An isoleucine on a beta strand sits at the heart of this site, with valines nearby and loops bearing arginines around it. The target is a calcium-binding protein from Actinomycetes, or possibly one domain of it.

Target sequence: MATASVTITFTVPVVAATCTTSPAVLQAQGFNVITGNDRSNILAGTAGRDAIFGLGGSDVIDGRGGDDLLCGGDGSDVLQGAAGNDDLFGENGSDALDGGTGTNSNNGGPGTDACLRPATGPGATQCNP

The starting design is a 63-residue, three-helix minibinder: SSSSEENRDEAVKKGGLAVMKAVDAGKSDDEVMRLFKKIFDAYDVDADEYIEQAKQLIKRRRS

In silico complex, binder last:
Amino acid sequence: MATASVTITFTVPVVAATCTTSPAVLQAQGFNVITGNDRSNILAGTAGRDAIFGLGGSDVIDGRGGDDLLCGGDGSDVLQGAAGNDDLFGENGSDALDGGTGTNSNNGGPGTDACLRPATGPGATQCNP
Amino acid sequence: SSSSEENRDEAVKKGGLAVMKAVDAGKSDDEVMRLFKKIFDAYDVDADEYIEQAKQLIKRRRS
């Protein structure tokens, strides 16, 4: 009697990752999730896909390589996407966003925000230095 | 107090940016860590809490 094997593949729906996407969903989408605290943090990603949350305080976030999601949170944050196609969200406060190389999206959020790569155009939102 | 929090915020931002810039310029790990600590000293902020974060930033940025 031949036994048929059934491969059950669970696919997580591709939902655009944002700063409100839960860590569990981000992990299921293949992000390495890194979370700071309510104080100033220095957070470094990996060469892979990272989702990095500064939370409160004034943070320095380096995404490194890979296609990253960087969320500054509250406070005045410095976000660098570096290599890869990165989504940077300053959120509240006066943030400095630099997408780095690749095709990047910068959203400064509320406050006075400086954006680079891109500084203007469709990939630069709420970038009001 | 808010002024000591402001000093920490500035030390972290300046220190973190300086680490990344110095690593990109090819400076040694020891030289980068000395620069990091010097920046914290200039803001009158104890760097001890951030030493491991700075080391991680150096390591990951080099690889």

All structures and binding outcomes here are computed, not measured.

At the start, binder Val12, Phe36, Tyr50 and Leu57 surround that isoleucine, target Ile42. Binder Glu49 and Arg61 form salt bridges with target Arg39 and Asp62, respectively. Each mutant is made from the best binder so far, the current lead, and compared with it.

What happens when Arg8 goes to Phe and Arg60 to Asn?

Prediction: This mutant is expected to bind more weakly. On helix 1, Phe8 removes a positive charge near target Arg39 and rests on target Ser40. On helix 3, Asn60 hydrogen-bonds to the target backbone at Gly45, where arginine used Ala44. Their effects cannot be separated here.

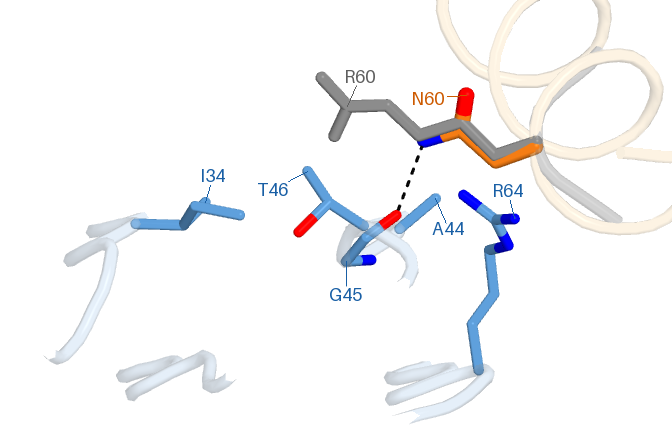
Arg60 to Asn, with the old side chain gray, the new one orange, and target residues including Ala44 and Gly45 blue. Each close-up shows one of several predicted models, with close polar atoms joined by dashes; some don't hold up in repeat predictions, and the text doesn't count them.

What about Ala42 to Asp, Tyr50 to Asp and Glu52 to Asp?

Prediction: Modelled binding is improved, making this the current lead. On helix 3, Asp50 gives up tyrosine's contact with target Ile42 and its hydrogen bond to the target Ser40 backbone. Binder positions 42 and 52 make no lasting target contact before or after. Gains elsewhere may compensate: binder Glu5 forms a salt bridge with target Arg39, while binder Arg8 touches that arginine and bonds to the Ser40 backbone.

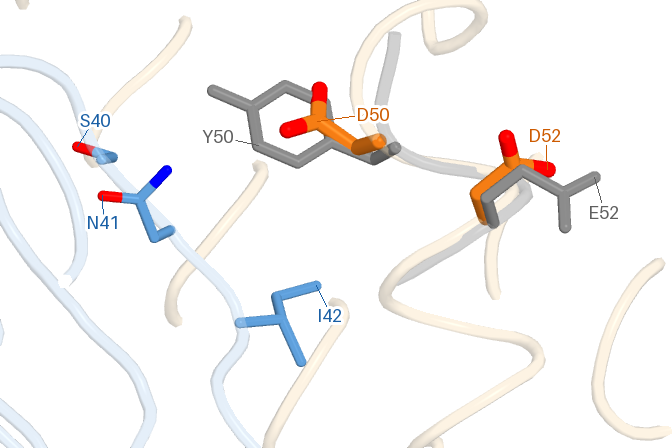
Tyr50 to Asp and Glu52 to Asp, with target Ser40, Asn41 and Ile42.

How does Asp50 to Asn fare?

Prediction: It is a better predicted binder and becomes the current lead. Aspartate only grazes target Ser40, whereas asparagine hydrogen-bonds to its backbone. The neutral amide can donate a hydrogen bond, which may explain the gain, even though binder Arg8 loses its new contacts.

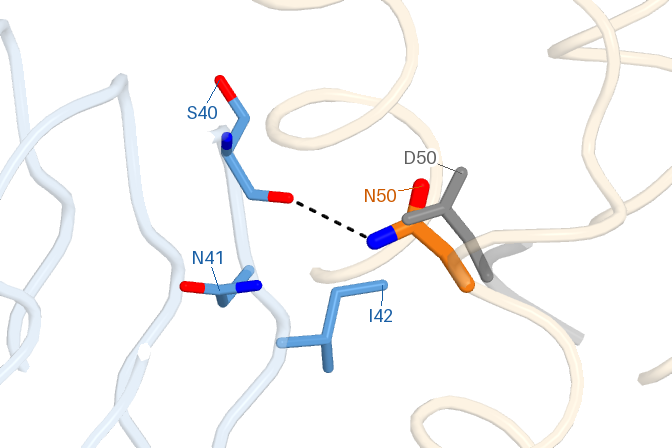
Asp50 to Asn, with target Ser40, Asn41 and Ile42.

What follows from Asp9 to Asn, Phe36 to Met and Arg60 to Tyr?

Prediction: The computed effect is strongly negative. In the current lead, Asp9 hydrogen-bonds to target Ser40, Phe36 covers target Ile42, and Arg60 bonds to the target Ala44 backbone. The mutant cannot be placed reliably, so contacts cannot identify the cause.

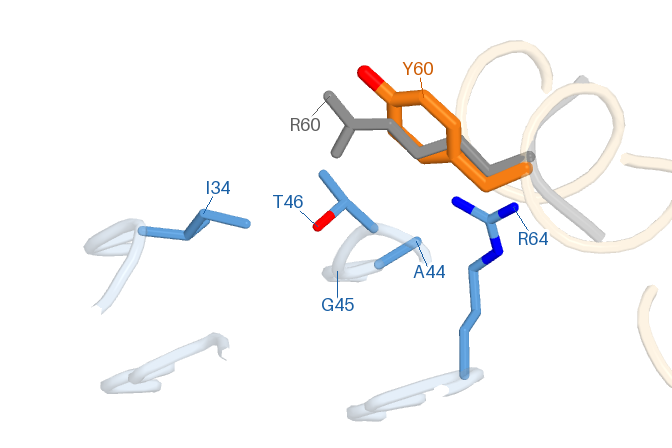
Arg60 to Tyr, with target Ala44, Gly45 and Arg64.

What if Arg8 goes to Phe, Lys13 to Gln and Arg60 to Asn?

Prediction: Expected binding is essentially unchanged, and the current lead stays. Phe8 lies against target Arg39 and Ser40. Gln13 trades contact with target Val78 for a hydrogen bond to the target Ser76 backbone, while Asn60 bonds to the backbone of target Ala44 and Gly45. Gains and losses may cancel.

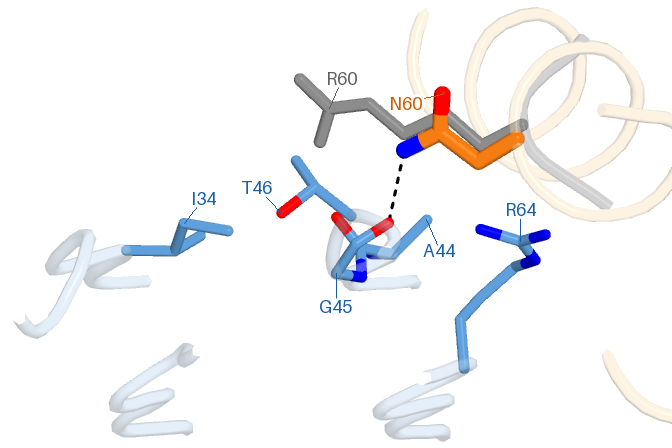
Arg60 to Asn, with target Ala44, Gly45 and Arg64.

And Arg8 to Phe with Gly16 to Ala and Arg60 to Asn?

Prediction: This is a poorer predicted binder. Gly16, on helix 1, only brushes target Ile42 and Val60, and alanine's methyl presses against both. Phe8 again meets target Arg39, while Asn60 shifts its hydrogen bond from target Ala44 to Gly45. Either crowding or that shift could be responsible.

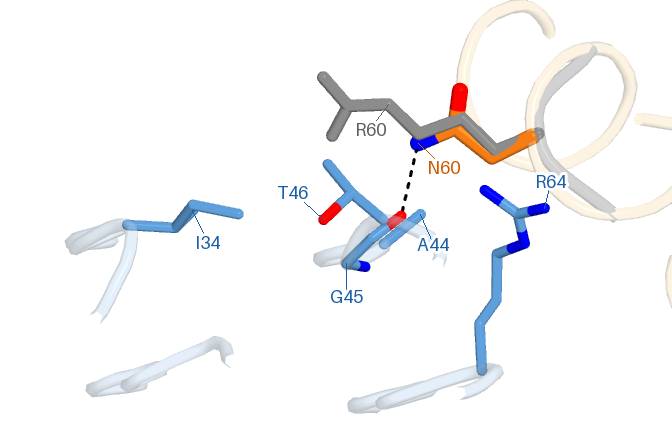
Arg60 to Asn, with target Ala44, Gly45 and Thr46.

How do Glu5 to Asp, Arg8 to Glu and Arg60 to Asn combine?

Prediction: Computed binding is reduced. Glu8 gains a salt bridge with target Arg39, but the shorter Asp5 loses its own, so the charge pairing merely moves. Asn60 also loses the hydrogen bond to target Ala44 and the packing against target Arg64.

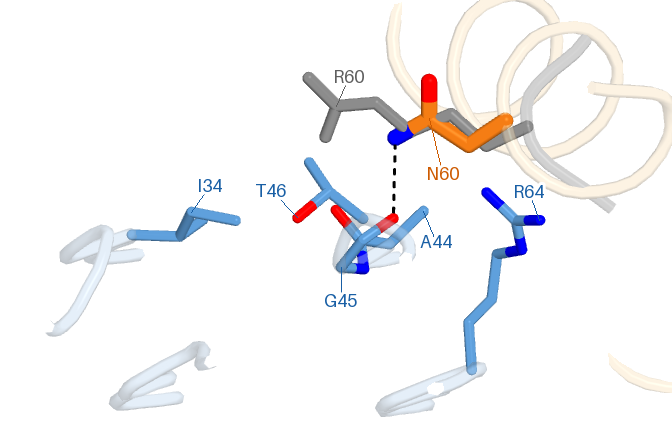
Arg60 to Asn, with target Ala44, Gly45 and Arg64.

What does Gly16 to Leu do alone?

Prediction: It is predicted to be strongly deleterious. The binder adopts a different pose, with Leu16 against target Val78 instead of facing target Ile42 and Val60. Glycine probably lets helix 1 lie close to the strands, leaving no room for leucine.

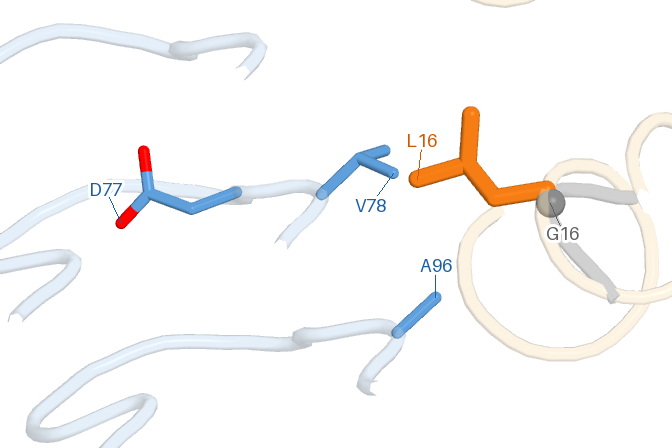
Gly16 to Leu, with the old binder laid onto the new pose beside target Asp77, Val78 and Ala96.

What about Lys13 to Gln with Arg60 to Asn?

Prediction: The mutant is modelled to bind more weakly. Gln13 again exchanges target Val78 for Ser76, and Asn60 loses the hydrogen bond to target Ala44. The same pair is neutral when Phe8 accompanies it, suggesting that phenylalanine offsets a cost.

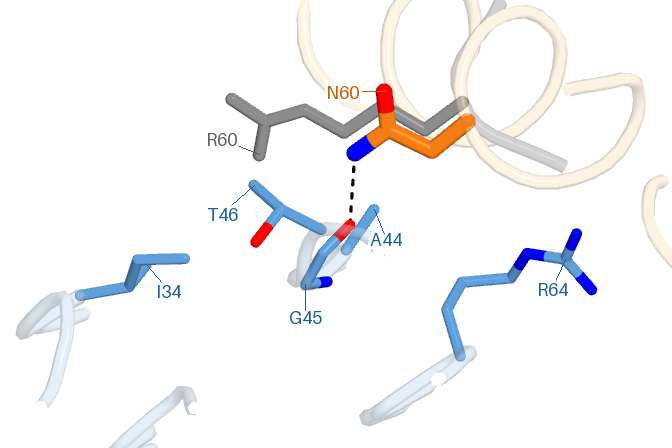
Arg60 to Asn, with target Ile34, Ala44 and Gly45.

What comes of Glu5 to Arg and Val12 to Ile?

Prediction: Modelled binding is greatly reduced. Arg5 forfeits the salt bridge with target Arg39. Ile12 keeps valine's contacts with target Ser40 and Ile42, but binder Lys13 comes away from target Ser58 and Val60. Charge reversal, added bulk or both may be to blame.

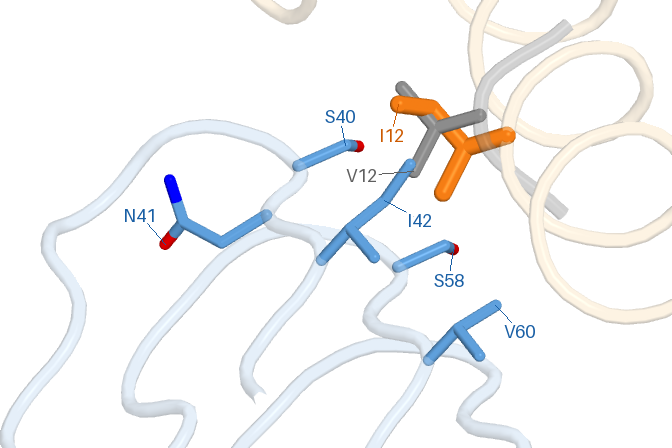
Val12 to Ile, with target Ser40, Ile42, Ser58 and Val60.

How do Glu49 to Asp and Asn50 to Phe fare?

Prediction: Much weaker binding is expected. Asp49 loses the salt bridge with target Arg39, plausibly for lack of reach. The Phe50 ring cannot replace asparagine's hydrogen bond and only skims target Ser40 and Ile42. Either loss could matter.

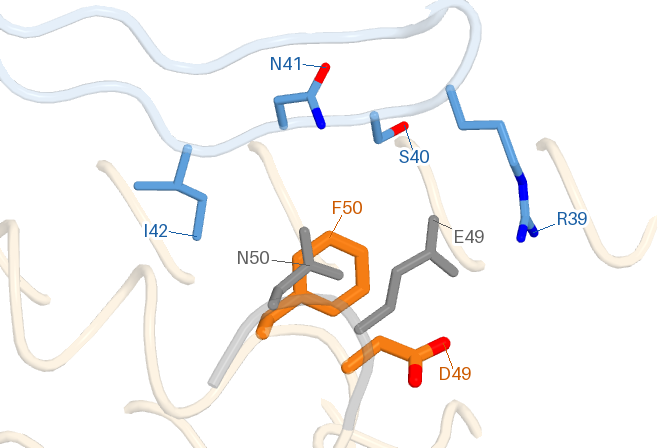
Asn50 to Phe and Glu49 to Asp, with target Arg39, Ser40 and Ile42.

What if Glu6 goes to Arg and Arg8 to Phe?

Prediction: The mutant is predicted to bind more tightly and becomes the current lead. Phe8 replaces a like-charge encounter with packing against target Arg39 and Ser40, and binder Val12 gains contact with target Asn41. An aromatic ring suits an arginine neighbor, making Phe8 the likelier contributor. Binder position 6 has no stable target contact either way, though an indirect effect remains possible.

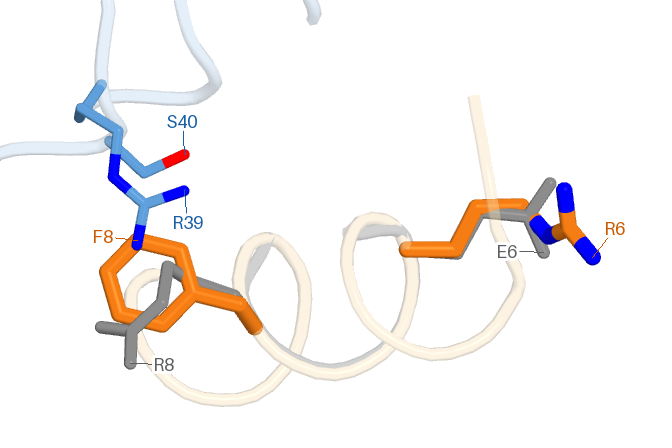
Arg8 to Phe and Glu6 to Arg, with target Arg39 and Ser40.

What does Lys13 to Leu do?

Prediction: The mutation is computed to be roughly neutral and is not kept. Lysine stretches across target Ser58, Val60 and Val78, while leucine touches only Ser58. The contacts do not explain why this is tolerated.

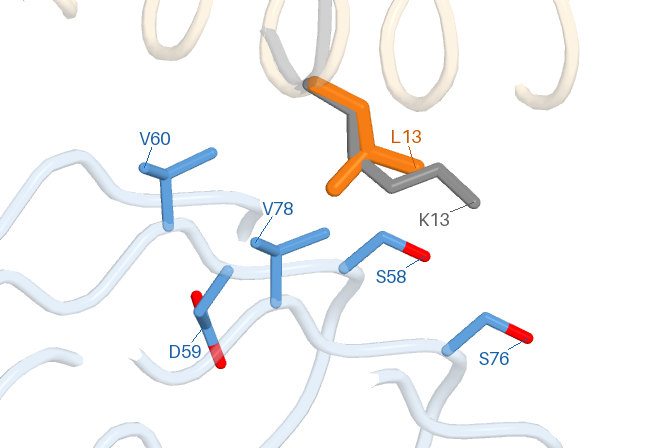
Lys13 to Leu, with target Ser58, Val60 and Val78.

How about Gly16 to Tyr with Arg60 to Ser?

Prediction: This is a far poorer predicted binder, with no dependable bound structure. Tyrosine probably overfills the space by target Ile42 and Val60, as leucine seems to. Serine may also sacrifice arginine's contacts with target Ala44 and Arg64.

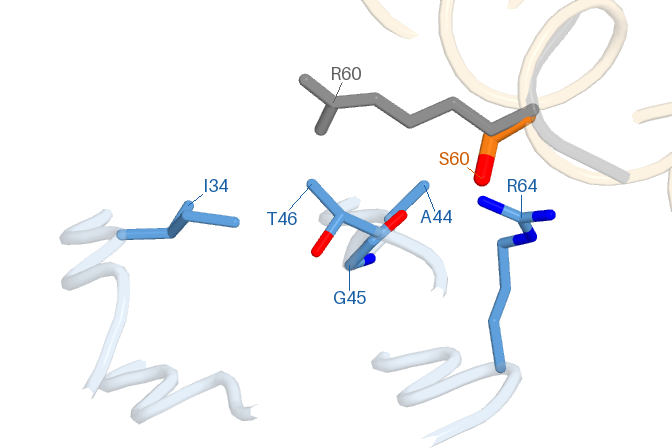
Arg60 to Ser, with the mutant laid onto the earlier design's pose beside target Ala44, Gly45 and Arg64.

And Lys13 to Phe?

Prediction: The modelled effect is strongly negative. Phe13 keeps target Val78 but loses Ser58 and Val60, and binder Asp9 no longer rests against target Ser58. Since leucine is tolerated, the rigid ring's shape is a likelier problem than the lost charge.

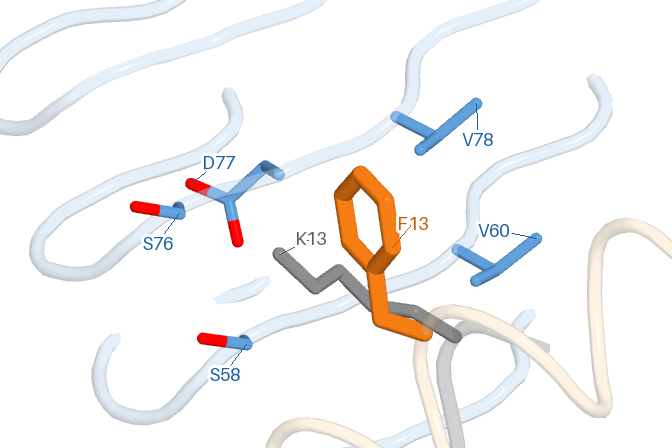
Lys13 to Phe, with target Ser58, Val60 and Val78.

What results from Arg6 to Glu, Phe8 to Gln and Arg60 to Asn?

Prediction: Computed binding is sharply reduced. Gln8 hydrogen-bonds to target Ser40 but loses the ring's packing there and on target Arg39. Asn60 adds a bond to the target Gly45 backbone but loses packing against target Arg64, and binder position 6 stays off the interface. The added hydrogen bonds apparently do not make up the difference.

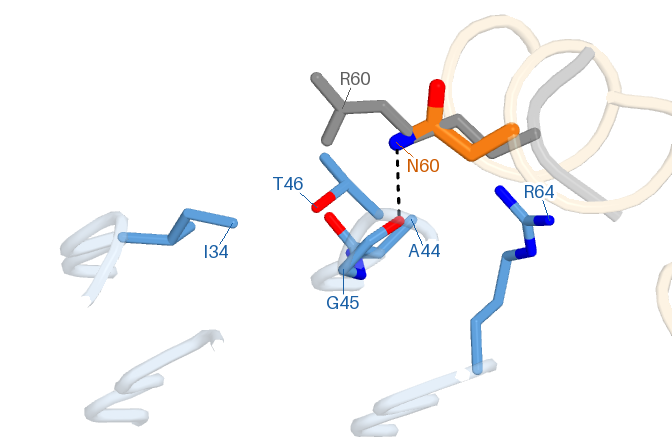
Arg60 to Asn, with target Gly45, Thr46 and Arg64.

What about Met20 to Leu and Phe36 to Trp?

Prediction: The pair is predicted to be highly deleterious. Leu20, on helix 1, keeps target Asp62 but loses Gln80. Trp36, on helix 2, still covers target Ile42, while binder Val12 and Lys13 lose target Asn41 and Val60, respectively. Shorter reach or a larger ring may unsettle helix 1.

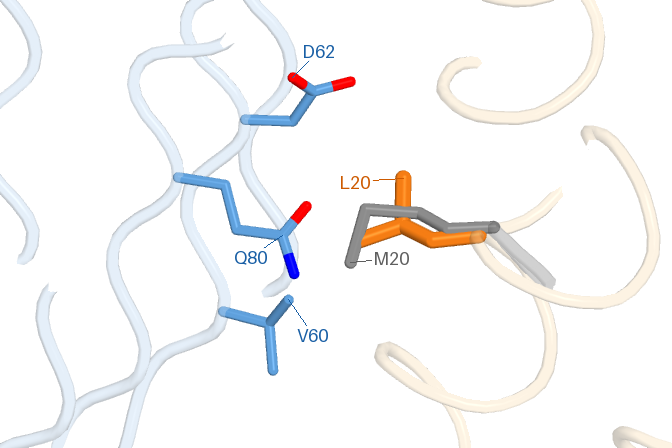
Met20 to Leu, with target Val60, Asp62 and Gln80.

The best design overall carries Glu6 to Arg, Arg8 to Phe, Ala42 to Asp, Tyr50 to Asn and Glu52 to Asp. It has a confidently modelled interface and is a far better predicted binder than the start.

Final sequence: SSSSERNFDEAVKKGGLAVMKAVDAGKSDDEVMRLFKKIFDDYDVDADENIDQAKQLIKRRRS

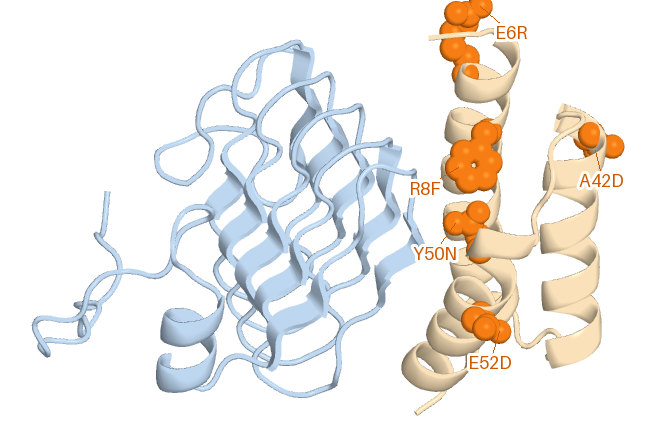
The final complex, with the target pale blue, the binder pale orange and side chains that differ from the start as orange spheres.

The predictions favor a binder that surrounds target Ile42 with hydrophobic side chains, here Val12, Phe36 and Leu57. Helix 1 lies close to the strands, with glycine at 16, lysine or leucine at 13, Leu17 on target Val78 and Met20 reaching target Gln80.

Around target Arg39 and Ser40, they favor an aromatic ring at binder position 8, glutamates at 5 and 49, and asparagine at 50, with Asp9 retained. On helix 3, the best design keeps Gln53 and Arg60 bonded to the target backbone and Arg61 paired with target Asp62.

The predictions argue most directly against bulk at binder position 16 and phenylalanine at 13. Shortening the glutamates, enlarging Val12 or Phe36, and replacing Met20 or Arg60 also look unfavorable, though these changes appear only in combination with others.